Interviewer: How does a binder grip a helical surface where aromatic and aliphatic side chains sit among charged ones? That is the problem posed by alpha-latrotoxin-associated low molecular weight protein-2, from Latrodectus tredecimguttatus.

The target is: QDSLDPAEFGCADDVNQAELLKNNDICLQCEDLHKEGVVFSLCKTNCFTTEYFQHCVKDLEEAKKEPPE

The starting nanobody is: QLQLVESGGGLVQPGGSLRLSCAASGFTISDYYMAWVRQPHGKGLEYIATISKGSNRKWYSDSVKGRFTISRDNAKNTLYLQMNSLKPEDTAMYYCAKTVRFATGPVIIVYKGQGTQVTVSS

Predicted structure:
Amino acid sequence: QDSLDPAEFGCADDVNQAELLKNNDICLQCEDLHKEGVVFSLCKTNCFTTEYFQHCVKDLEEAKKEPPE
Amino acid sequence: QLQLVESGGGLVQPGGSLRLSCAASGFTISDYYMAWVRQPHGKGLEYIATISKGSNRKWYSDSVKGRFTISRDNAKNTLYLQMNSLKPEDTAMYYCAKTVRFATGPVIIVYKGQGTQVTVSS
């Protein structure tokens, strides 16, 4: 998918599409890491401005550096 | 058809002990942080203990620390709570919960069982 609908993420219509695609991918990876669909929903909320997006970024960074527990 | 079935509750005198079990089906508990939460009558849910996927990290609320022990048997898909030195204020419905644990953030309940009642009274 080369573009996403900003309204589905609570983003302004003029949001940078490259950033939207990048952040959506972060949230999808986070969902896969935690194996829970609610993680994606929390991560993407309010145009990726909630604490859940930041937690996802942090968790993905940790997963790249260490084996799973 | 996700299920968490708690058992082992009952009526016990102060100072007594109980061991709760939680049988999970429809998912593999080894993939998740698990928790015990409780709800005293007329109050909200209280997180009392959590356990990591491999049991190498455990957390307890101050209200139960030193008295309660969470454990899991991933091969049996079962979670346990050993409760010692029980007090009247431990009276509550106890629930097993499937959770998501963010490394630096909150623990989120994804699914909670129907619960088992623990009543501590003389």
């Amino acid at each position: 998918q080369d573009s996403l609908d900003p309204a589905e993420f609570g983003c302004a219509d003029d949001v940078n599409q490259a950033e939207l695609l990048k952040n959506n991918d972060i949230c999808l990876q986070c969902e896969d890491l935690h194996k829970e669909g609610v993680v994606f929903s929390l991560c993407k909320t309010n145009c990726f401005t909630t604490e859940y997006f930041q937690h996802c970024v942090k968790d993905l960074e940790e997963a790249k550096k260490e084996p799973p527990e | 058809q996700l299920q968490l079935v708690e058992s082992g509750g009952g009526l016990v005198q102060p100072g007594g002990s109980l061991r709760l079990s939680c049988a999970a089906s429809g998912f593999t508990i080894s993939d998740y942080y698990m928790a015990w939460v409780r709800q005293p009558h007329g109050k909200g849910l209280e997180y009392i203990a959590t356990i990591s996927k491999g049991s190498n990290r455990k957390w307890y609320s101050d209200s139960v620390k030193g008295r309660f022990t969470i454990s899991r048997d991933n091969a049996k898909n079962t979670l346990y709570l050993q409760m010692n030195s029980l007090k009247p204020e431990d009276t509550a419905m106890y629930y097993c919960a499937k959770t998501v644990r963010f490394a630096t953030g909150p623990v989120i309940i994804v699914y909670k069982g129907q619960g088992t009642q623990v009543t501590v009274s003389s």

Designer: It has to cover greasy patches without burying charges unpartnered. All structures and outcomes here come from prediction rather than measurement. Numbering is sequential along each chain, not by an antibody scheme.

Interviewer: The binder's Pro106 rests against the target's Tyr52 and His55. How would you characterise the impact of P106V on the bound state?

Designer: It is predicted to be stabilised, so this becomes the running best. Val106 keeps only His55, but the binder's Phe102 and Ala103 gain packing against target Asp59, and its Thr104 against His55, while some other contacts lapse. Removing proline may let the loop settle differently.

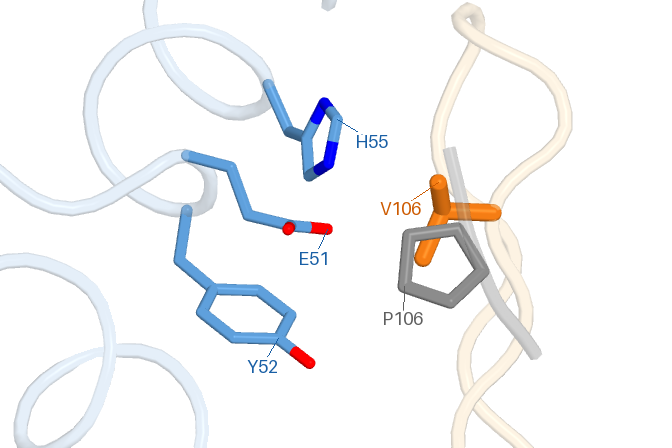
P106V, with the old side chain gray, the new one orange, and target Glu51, Tyr52 and His55 blue. Throughout, dashed lines are the polar contacts of just the one model drawn; the text counts only contacts that most of the models share.

Interviewer: Binder Asn56 hydrogen-bonds to target Glu69. Would N56S hurt the grip?

Designer: No, predicted binding holds steady, and the running best stands. Serine makes no lasting contact, suggesting that bond contributes little.

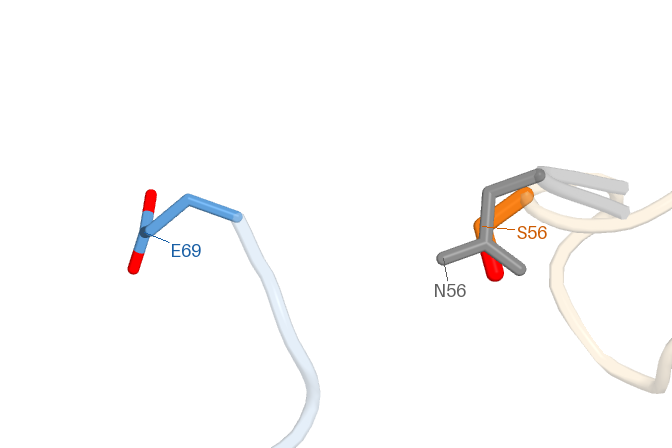
N56S beside target Glu69.

Interviewer: Binder Val100 nestles against target His34, Glu36 and Val39, while Ala103 meets target Asp59 and Glu62. Is V100Y+A103H stronger, weaker or no change?

Designer: Far weaker in the prediction, with no reliable bound arrangement. Either larger side chain might crowd the interface.

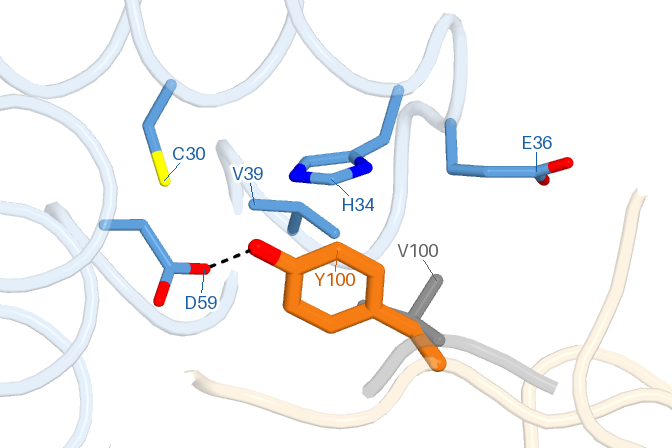
V100Y with target Cys30, His34, Glu36, Val39 and Asp59.

Interviewer: At that same valine, classify V100I: is binding increased, decreased or unchanged?

Designer: About unchanged, as modelled, so valine stays. Isoleucine keeps His34 and Glu36 but loses Val39. An extra carbon seems tolerable without being useful.

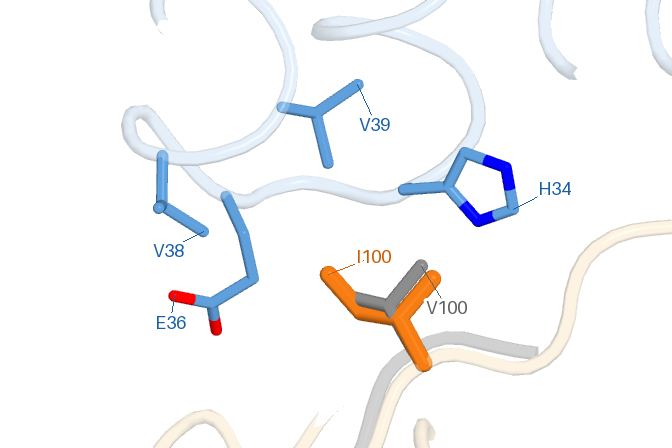
V100I with target His34, Glu36, Val38 and Val39.

Interviewer: Binder Lys53 grazes target Leu33, and Val106 touches His55. What does K53H+V106P do to the bound state?

Designer: It is predicted to be greatly destabilised, with no trustworthy pose. The starting design accommodates Pro106, so I suspect His53 or the combination, though the contacts don't explain it.

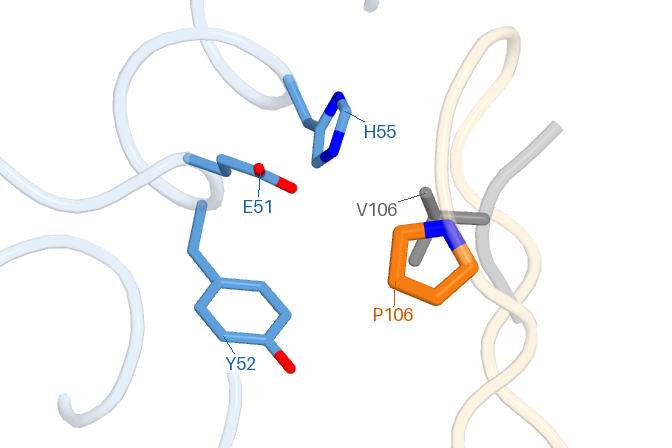
V106P with target Glu51, Tyr52 and His55.

Interviewer: Binder Asn56 still bonds to Glu69, and Val106 lies against His55. Would N56K+V106H hurt the grip?

Designer: No, it is expected to improve it, and both mutations carry forward. Lys56 has no stable contact, while His106 touches His55 and hydrogen-bonds to target Tyr52. A polar ring may suit those neighbours, but this step cannot separate the mutations.

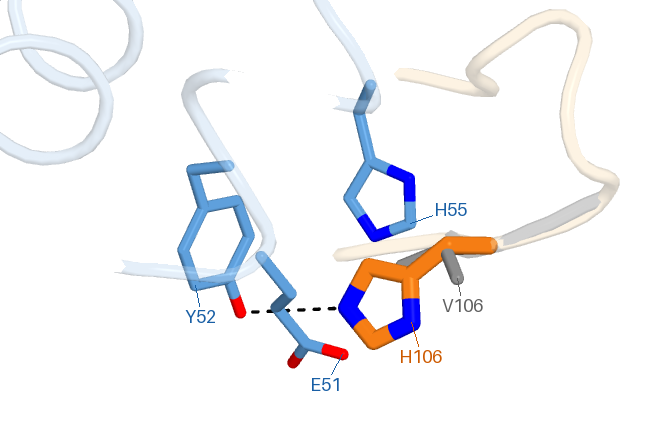
V106H with target Glu51, Tyr52 and His55.

Interviewer: Binder Tyr32 hydrogen-bonds to the target's Glu36 and Lys35 backbone. Which bin for Y32F: stronger, weaker or no change?

Designer: No real change is predicted, so tyrosine stays. Phenylalanine loses both bonds but still leans on Glu36, suggesting the hydroxyl is dispensable.

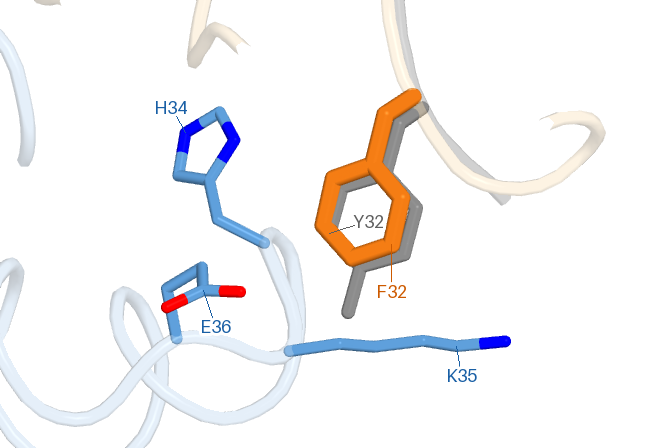
Y32F with target His34, Lys35 and Glu36.

Interviewer: Binder His106 contacts Tyr52 and His55, and binder Val110 touches Glu36. How do you classify binding with H106V+V110T?

Designer: Increased, by prediction, making a new running best. Val106 keeps only His55, and Thr110 hydrogen-bonds to Glu36 as Tyr32 lets go of it. Threonine is shaped like valine but offers the carboxylate a hydroxyl, a plausible benefit that this pair doesn't isolate.

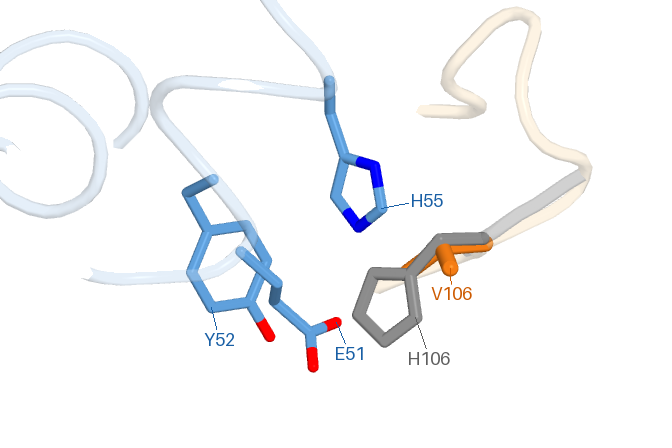
H106V with target Glu51, Tyr52 and His55.

Interviewer: The binder's Lys56 now touches Glu69, and its Arg101 skims target His34 and Asp59. How does K56H+R101Y affect the bound state?

Designer: It is essentially unaltered in the model, and neither is kept. His56 adds hydrogen bonds to Glu69, while Tyr101 stays marginal. Bonds to a possibly mobile chain end may be worth little.

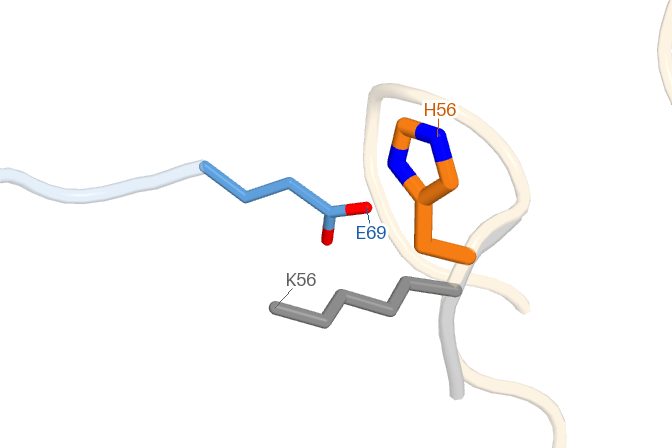
K56H beside target Glu69.

Interviewer: With Val100 against His34, Glu36 and Val39, and Arg101 hardly engaged, would V100I+R101P hurt the binder's grip?

Designer: Yes, predicted binding weakens. Ile100 loses Val39, and binder Ile108 leaves Tyr52. Since V100I alone is neutral in an earlier design, proline is the likelier cause, perhaps by constraining the backbone.

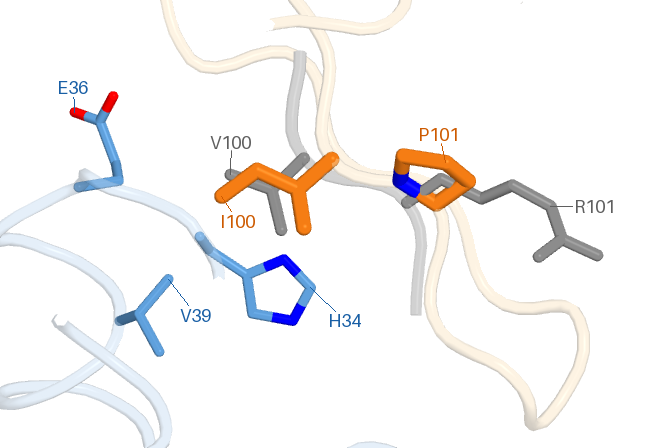
V100I+R101P with target His34, Glu36 and Val39.

Interviewer: Binder Thr104 contacts target His55 and Lys58, and Thr110 bonds to Glu36. Is T104S+V110's successor, methionine, that is T104S+T110M, stronger, weaker or no change?

Designer: No appreciable change is computed, so both threonines stay. Ser104 keeps a hydrogen bond to His55 but loses Lys58. Met110 trades the Glu36 bond for packing against target Val38. Gains and losses may cancel.

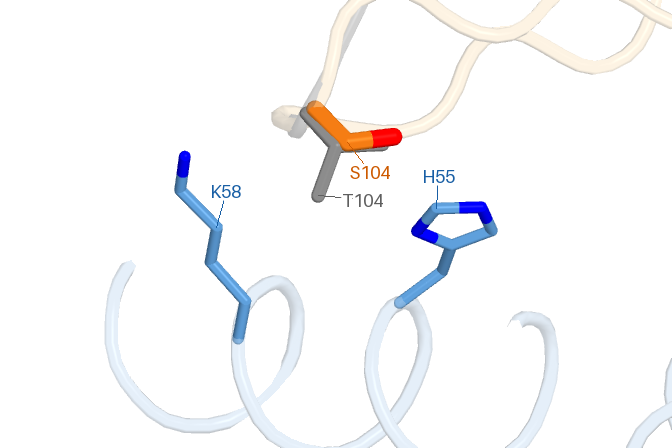
T104S with target His55 and Lys58.

Interviewer: The binder's Tyr32 holds Lys35, and its Phe102 spans His34, Tyr52, His55 and Asp59. Classify the effect of Y32E+F102H.

Designer: Predicted binding is sharply decreased, and no credible pose emerges. Glutamate might repel target Glu36, and histidine may replace phenylalanine's hydrophobic ring poorly. Either could be responsible.

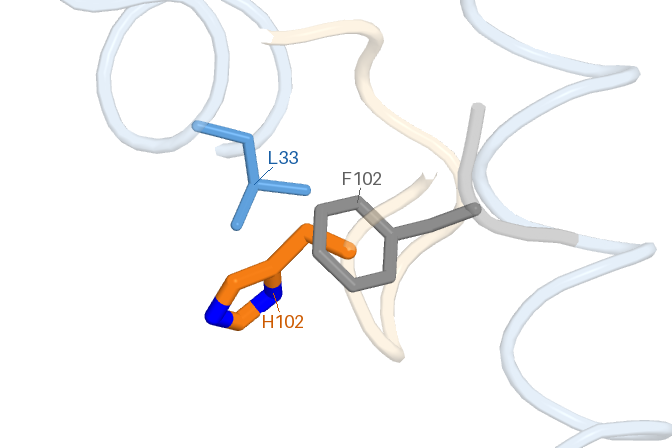
F102H with target Leu33, the old binder superimposed on the new pose.

Interviewer: Binder Lys56 meets Glu69, and Val100 sits against His34, Glu36 and Val39. What is the impact of K56Y+V100W on the bound state?

Designer: It is heavily destabilised in the prediction, with no dependable placement. Both variants with an aromatic at position 100 fare badly, suggesting limited room, although each carries another mutation.

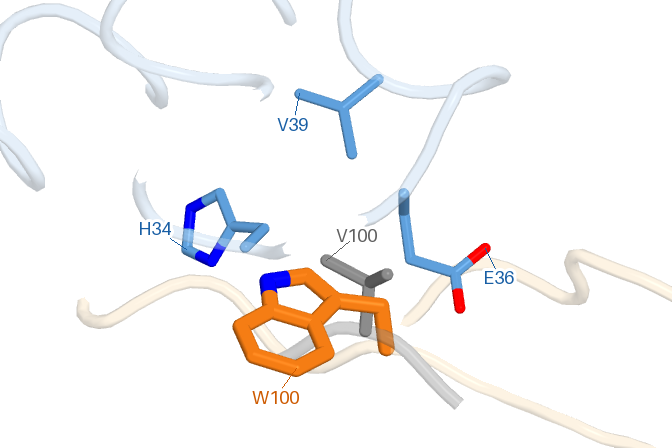
V100W with target His34, Glu36 and Val39.

Interviewer: Binder Gly54 hydrogen-bonds to Glu69 through its backbone. Would G54R hurt the grip?

Designer: No, binding is expected to hold steady, and glycine stays. Arg54 keeps that bond and adds a salt bridge, and other binder residues also engage Glu69. Competition from water may blunt the benefit.

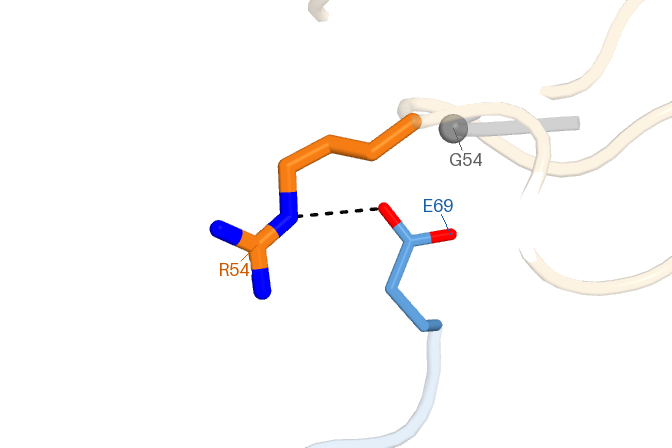
G54R beside target Glu69.

Interviewer: Which design comes out best overall?

Designer: The one carrying N56K+P106V+V110T. It is predicted to bind far better than the start, with moderate confidence in its interface.

Its sequence is: QLQLVESGGGLVQPGGSLRLSCAASGFTISDYYMAWVRQPHGKGLEYIATISKGSKRKWYSDSVKGRFTISRDNAKNTLYLQMNSLKPEDTAMYYCAKTVRFATGVVIITYKGQGTQVTVSS

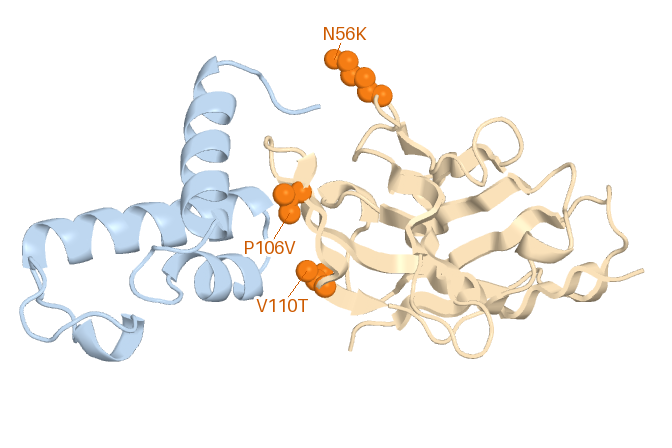
The final complex, target pale blue and binder pale orange, with side chains that differ from the start as orange spheres.

Interviewer: So what does this target want from a binder?

Designer: The predictions favor a compact aliphatic side chain at binder position 100, against target His34, Glu36 and Val39, and a hydrophobic ring at 102, reaching from His34 to Tyr52 and His55. Small residues at 103 and 104 hydrogen-bond to Asp59 and His55, and Ile108 covers Tyr52. At 106, valine is favored over proline, and histidine also appears compatible.

Target Glu36 is partnered by a salt bridge from binder Lys98 and a hydroxyl at 110, with an aromatic at binder position 32 alongside. Extra bonds to Glu69 bring no clear predicted gain. The predictions argue against bulky rings at 100, proline at 101, and more polar replacements at 32 and 102 together, though these warnings all rest on paired mutations.